Design review of a minibinder against a Desulfobotulus PilZ domain-containing protein

The surface covered by this 65-residue minibinder centered on an exposed strand edge of its target, a PilZ domain-containing protein from Desulfobotulus. Beside that edge lay a loop, a short helix and a run of hydrophobic side chains bordered by basic ones. All structures and binding outcomes here were computed, not measured.

Target sequence: MEKLFVKNKQATFICPACGFSALRDVSRFLHIQTSIHIRCLCKNCGHQYRVLLERRSFVRKNTSFTGRYKARNNNQHQGVMTVLDISRSGLKMQILIPQMFSAGDILELEFRLDRGSCPVIQREAIVKNILGKKIIGLEFSSSTHTDALGPYLAFL

Starting binder sequence: MKKIVKLLIGNTEYEIDRGKMVFIIDDDGEIFEFQFEDREDFDFVFDEVIEEWKLDLKKKKKKKQ

Backbone model:
């Protein structure tokens, strides 16, 4: 499935059969938390095709944010982690020592940003997916960022 | 409100299935079906479309006068 590229709140839809191209305003759909599957019917040739309107991802940055996690319901379930990437909605972390996680687990995170005064960020996050034994995808409990993380994400 | 809502905003036709969380948009003969996976995202966009529709109705009423 092809992903739509969005620039300046507009996306280009290109029919894979005939090459008909349309530039559409998709701004209405950019403030959502999830991706949208779009089925398109080309007006030029009638071909049906599907594209993914992915919520704009921040450019992935090779990060080495060092941090810690602690499970809310188990103080012994804590450890050191590295933030591999980060967005407004969440982050992906790599843990040093494998731990058992379940989707829906609530973690308290503490990590340090890599620019300026290297401020410490504290966040509550929910486990969304587990990739192998050591890589955990997390969604922040709040999308509102009133600390140093907000400005950091705005200027990535 | 009805499960299936049909609207005209400007020249763009909307058919909205609130149960399935789907927008079908006919924009100058090109048809786009937007399938949402999250109820809160759908409801946010639905509310925005309804407000835009109300504003468009006000515009159309003024032009007929």

At the start, binder I31, E33 and Q35, on the fourth strand, made backbone hydrogen bonds with target L41, R39 and H37. The alternating binder residues F32, F34 and F36 covered a patch including target F13, F29, I36 and I38. From the binder's helix, D41 engaged the target's I32 to T34 loop, and E52 formed a salt bridge with target R28.

After E37->L, in the binder loop following the fourth strand, the modelled interface was about as stable as before. The glutamate had only grazed target H37, while the leucine rested against target S35. Trading a charge for a hydrophobic group seemed to matter little at this polar rim, and the mutation was not kept.

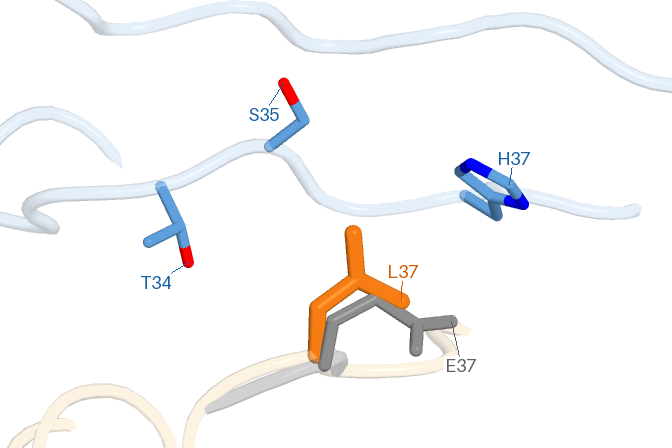
E37->L beside target T34, S35 and H37, with the old side chain in gray, the new one in orange and target residues in blue. In every panel, a dashed line is a polar contact in that particular model; the text goes by what most predictions agree on, which may be fewer bonds.

Checked in silico, D41->Q in the binder's helix looked like a downgrade. The aspartate had nestled against target I32 and Q33, hydrogen bonding to the backbone of Q33 and T34 and to the T34 side chain. The variant could not be placed reliably on the target. Glutamine is longer and neutral, and probably could not reproduce the fit of a short carboxylate against this loop.

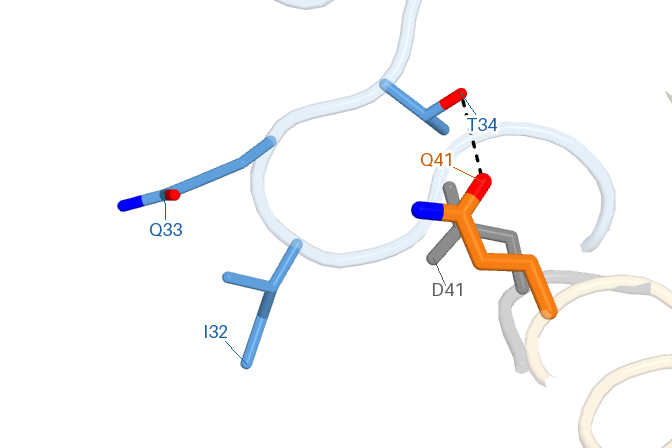
D41->Q beside target I32, Q33 and T34.

The variant combining D41->L and V45->P showed greatly reduced predicted binding. Leucine offered no side-chain hydrogen bonds to the target loop, and proline, which tends to disrupt helices, replaced a helical valine that had touched target R28 and F29. No dependable bound arrangement emerged, and either mutation could have been responsible.

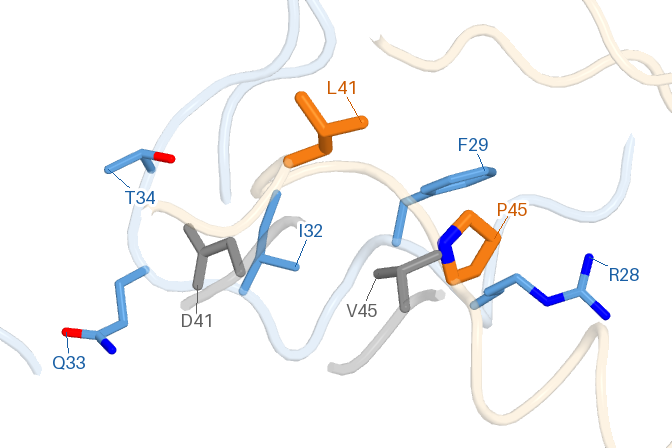
D41->L and V45->P with target R28, F29, I32, Q33 and T34.

Once D41->F was made on its own, the computed interaction was severely undermined. The binder's position became too uncertain to assign new contacts. Like glutamine and leucine, phenylalanine removed the carboxylate and added bulk, suggesting that the target loop needed precise polar partners more than hydrophobic cover. The starting sequence remained the best design so far.

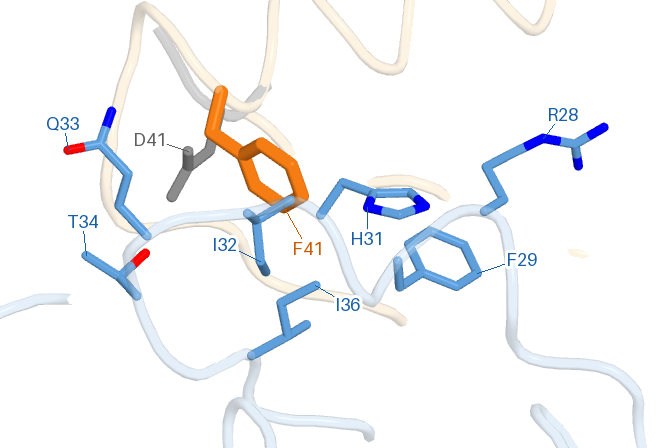
D41->F among target F29, H31, I32, Q33 and T34.

Introducing E30->M on the binder's fourth strand brought an improvement in predicted binding. The glutamate had formed a salt bridge with target R24 and leaned on target K43, whereas methionine settled against target F13, F20 and Y49. Its flexible, sulfur-containing side chain probably suited this aromatic cluster well enough to outweigh the lost charge pair. Nearby, binder G29 gained a backbone hydrogen bond with target K43, whose salt bridge passed from binder D28 to D26. The mutation was carried forward.

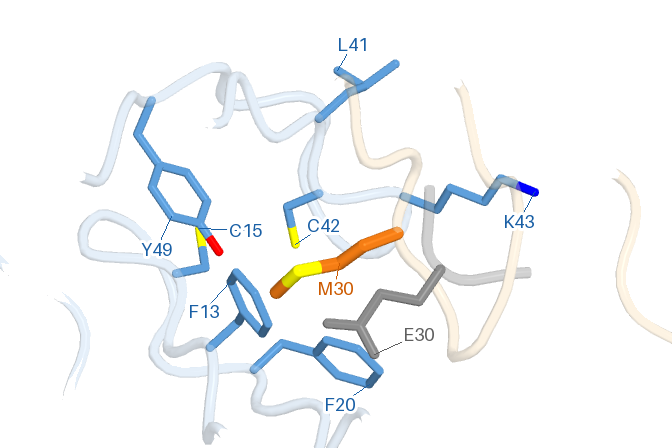
E30->M with target F13, C15, F20, K43 and Y49.

With Q35->P, farther along the same strand, the modelled interface was less stable. Proline still touched target H37 and also reached I38, but the backbone hydrogen bonding with H37 disappeared, as expected of a residue with no amide hydrogen. Binder F36, E37 and D41 also lost contacts, suggesting that the disturbance spread beyond the strand pairing. Glutamine stayed.

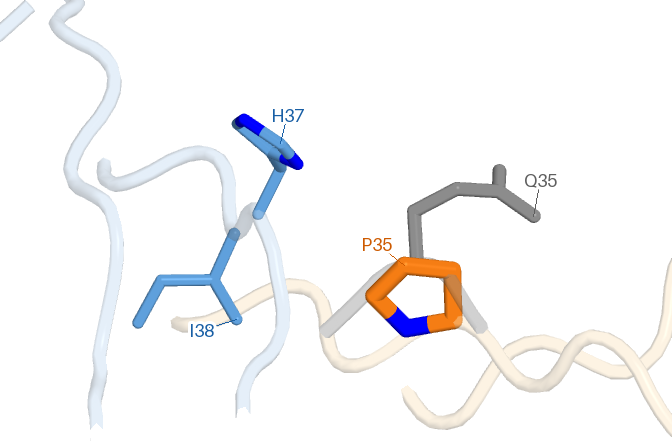
Q35->P next to target H37 and I38.

The pair E37->F and D41->G looked like a major downgrade in silico. In the best design so far, binder E37 hydrogen bonded to target H37 and binder D41 held the target loop, but the variant had no trustworthy placement. Glycine would remove the aspartate's bonds and could loosen the helix. Earlier results made it the likelier cause, although the phenylalanine's effect was not isolated.

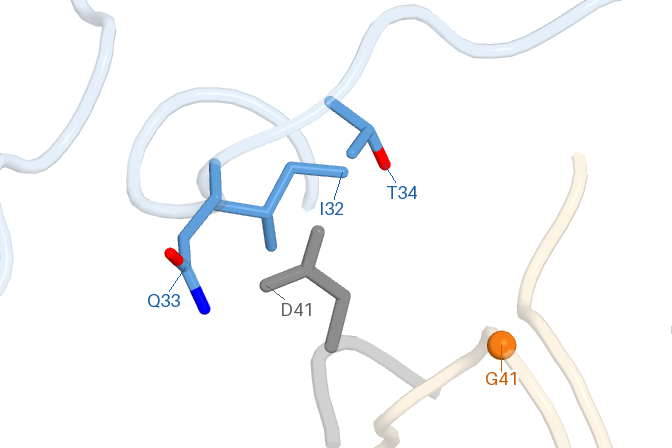
D41->G beside target I32, Q33 and T34.

The variant with M30->L and E33->S, both on the fourth strand, showed much weaker predicted binding. Leucine retained contact with target F13 but not F20 or Y49, perhaps because its branched side chain lacked methionine's reach. Serine kept the glutamate's backbone pairing and packing with target R39, while binder Q35 lost its pairing with target H37, and binder F32 and F36 lost some packing. The damage could not be divided between the mutations, and both were dropped.

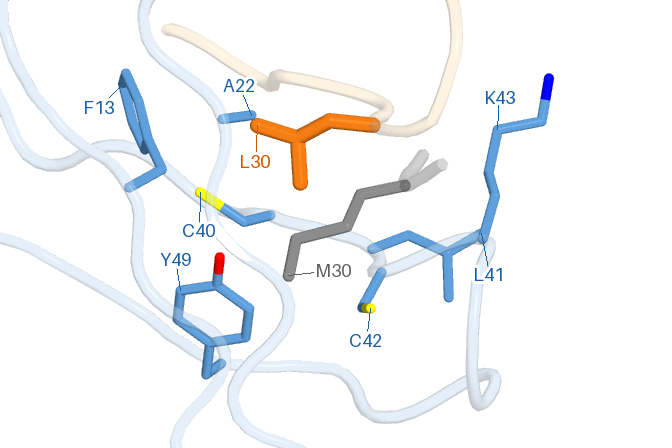
M30->L with target F13, A22, C40 and Y49.

Once F34->S and F44->D were made, the expected interaction was badly weakened. Binder F34 had sat in the middle of the fourth strand against target F29, I36 and I38, a hydrophobic surface that a small polar serine would cover poorly. Binder F44 had no consistent target contact at this stage, though a charge there might have unsettled the helix. With no reliable model of the variant complex, both explanations remained open.

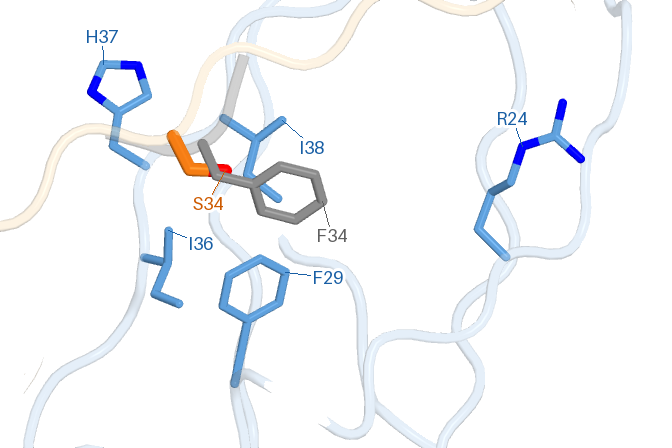
F34->S facing target F29, I36 and I38.

Introducing E48->I in the binder's helix gave better predicted binding. The glutamate had merely brushed target R28, while isoleucine lay against it and reached G150 and A154 in the target's C-terminal helix. Those small residues plausibly left room for a branched hydrophobic group to sit close. Other contacts shifted, with binder M30 exchanging target F13 for C40 and binder V49 leaving target R28. This became the best design so far.

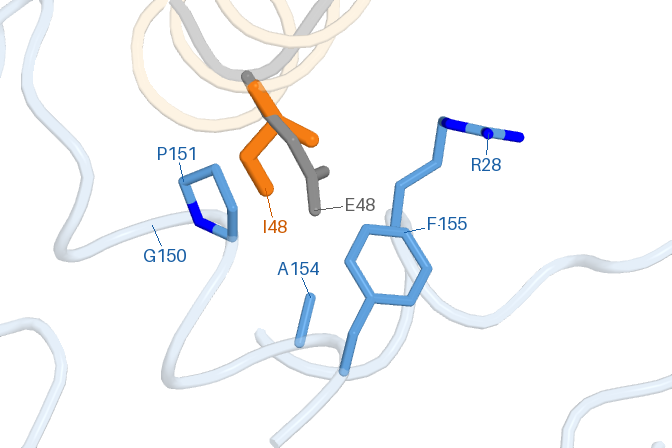
E48->I with target R28, G150, P151, A154 and F155.

After I25->F and E51->Y, the computed interface was more stable. In the helix, the glutamate had touched target P151, and tyrosine covered both P151 and A148, consistent with the way aromatic rings often stack on proline. On the third strand, the isoleucine had no lasting target contact, and phenylalanine only skimmed target R24 and F29. Binder M30 also regained target F13. The tyrosine offered the more visible explanation, but neither mutation was tested alone. Both were kept.

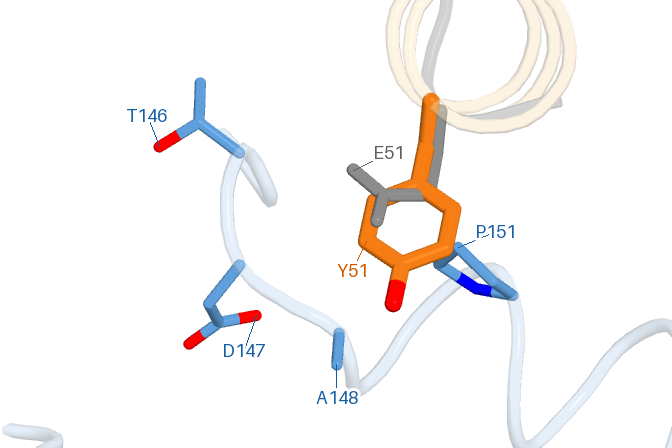
E51->Y beside target T146, D147, A148 and P151.

Checked computationally, V22->I on the third strand looked like a wash. Neither side chain made sustained contact with the target, so the added carbon apparently had nothing to contribute to the interface. Valine was retained.

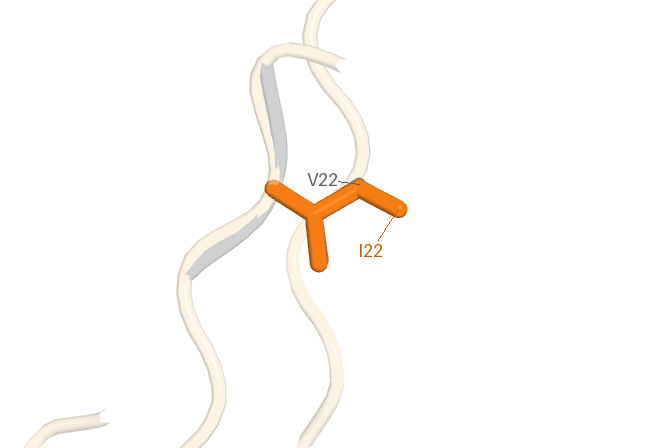
V22->I, with no target residue near enough to be drawn.

The D26->Q and D47->N variant showed improved predicted binding. On the third strand, glutamine replaced a salt bridge to target K43 with a hydrogen bond. In the helix, asparagine kept the aspartate's packing against target H145 and T146 and added hydrogen bonds to the backbone of target T144 and H145. An amide can donate to backbone carbonyls where a carboxylate cannot, which may have helped. Binder D43 and F44 also came against target T144. The mutations were carried forward together, their separate contributions unknown.

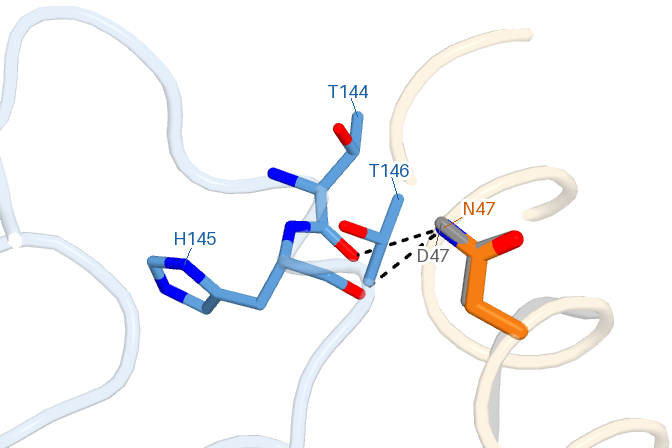
D47->N along target T144, H145 and T146.

With I31->F and F36->M made on the fourth strand, the modelled interaction was essentially preserved. Binder position 31 kept its backbone pairing and packing with target L41 but lost K43. At binder position 36, methionine retained target I36 and exchanged F29 for I32. Both sites seemed to tolerate another hydrophobic residue, though opposing effects could have cancelled. Neither mutation was adopted.

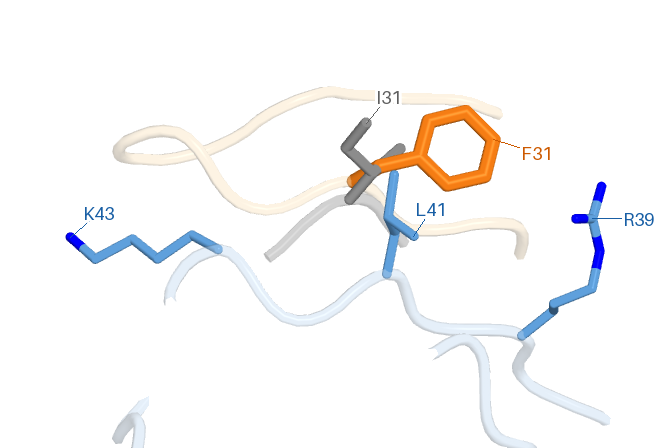
I31->F near target R39, L41 and K43.

Following F36->Y and E52->Y, the predicted interface was far less stable. Binder Y36 hydrogen bonded to the backbone of target F29 instead of packing against that residue, and touched target I32 and I36. Binder Y52 lay against target R28, giving up the glutamate's salt bridge to it and its contact with target F155. Losing the charge pair or placing a hydroxyl in a hydrophobic patch could each have been costly, and binder Q26 and D27 also lost their hold on target K43.

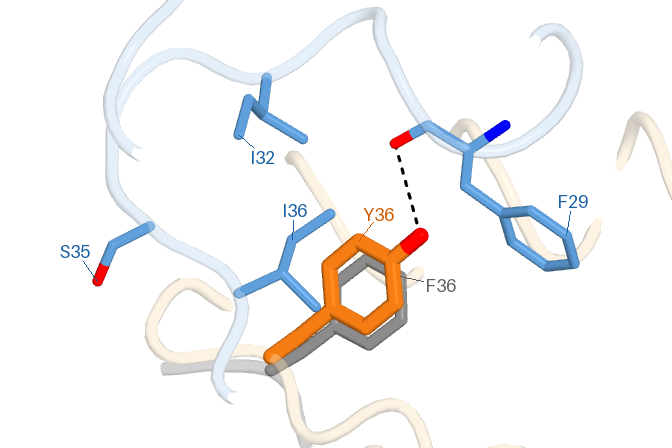
F36->Y among target F29, I32, S35 and I36.

In silico, Q35->L looked like an even trade. Leucine maintained both the backbone hydrogen bonding and the packing with target H37. Set beside the proline result, this suggested that the main chain mattered more than the side chain at this strand position. The best design so far was unchanged.

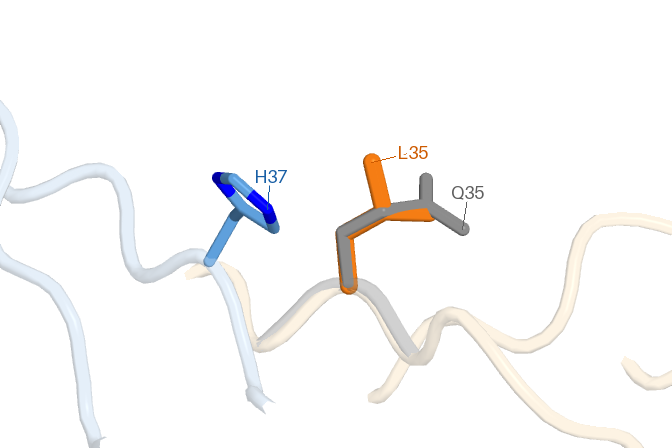
Q35->L next to target H37.

The M30->K variant showed sharply reduced predicted binding. Methionine had by then been lodged among target F13, C15, F20 and Y49, and with lysine the binder found no convincing position. Lysine is also long and flexible, but it would bring a positive charge into a nonpolar pocket near target K43, so reach alone was apparently insufficient.

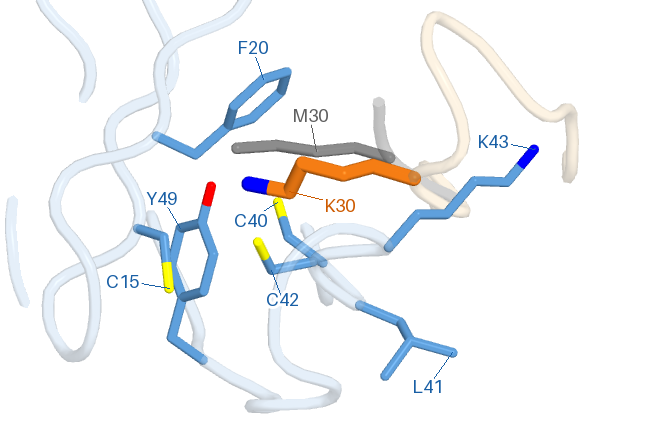
M30->K with target C15, F20, C40, K43 and Y49.

Once N47->S was made in the helix, the computed interaction was weakened. Serine kept the hydrogen bond to the backbone of target H145 but lost the one to T144, along with the packing against H145 and T146. Binder F44 also parted from target T144. Serine was probably too short to span this loop, and a new hydrogen bond from binder E40 to target Q33 did not appear to compensate.

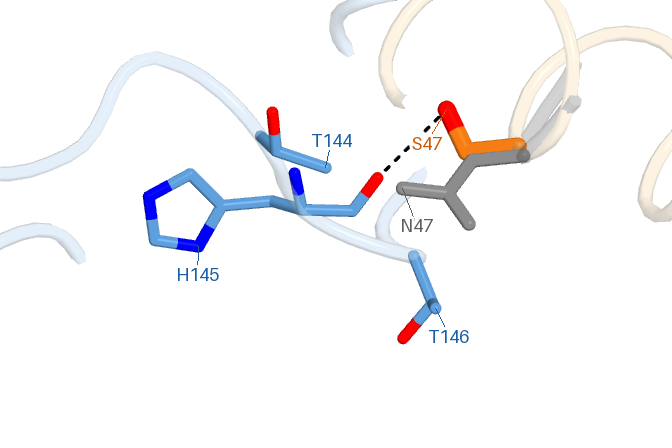
N47->S along target T144, H145 and T146.

Introducing Q35->H produced no appreciable shift in predicted binding. Like glutamine and leucine, histidine paired through its backbone with target H37 and rested against it. Binder E37 lost contact with target S35 at no evident cost, and the mutation was not kept.

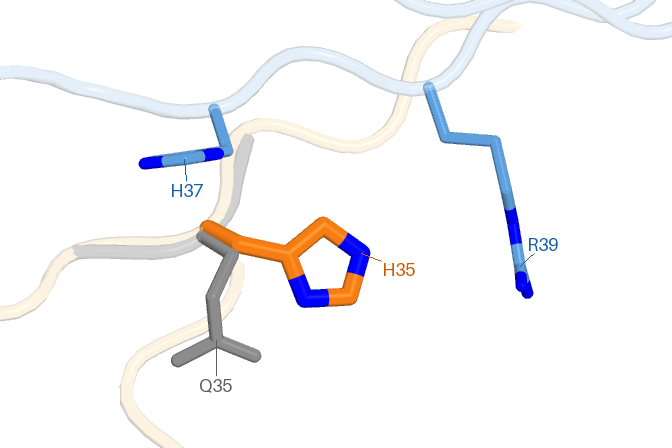
Q35->H near target H37 and R39.

The best design overall carried I25->F, D26->Q, E30->M, D47->N, E48->I and E51->Y. It was predicted to bind far better than the starting design, and its interface was modelled with confidence.

Final binder sequence: MKKIVKLLIGNTEYEIDRGKMVFIFQDDGMIFEFQFEDREDFDFVFNIVIYEWKLDLKKKKKKKQ

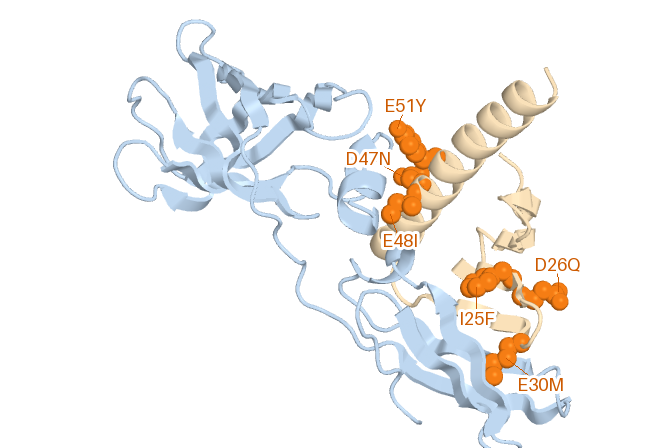
The whole final complex, with the target in pale blue, the binder in pale orange and side chains that differ from the start as orange spheres.

Taken together, the predictions favored a binder that paired with the target's strand edge through the backbone of positions 31, 33 and 35, and covered the adjacent patch with large hydrophobic side chains at 32, 34 and 36. They preferred methionine at binder position 30 for the target's aromatic pocket, and aspartate at 41 for the target's I32 to T34 loop. Along the binder's helix, they favored a hydrophobic isoleucine at 48 and an asparagine amide at 47. An aromatic residue at 51 and an acid at 52, facing target P151 and R28 respectively, were supported only by paired mutations, as was the ring at 34.

The predictions left some freedom at binder positions 22, 35 and 37. They argued against proline in the pairing strand, a charge at 30, a shorter side chain at 47 and every replacement tried for D41.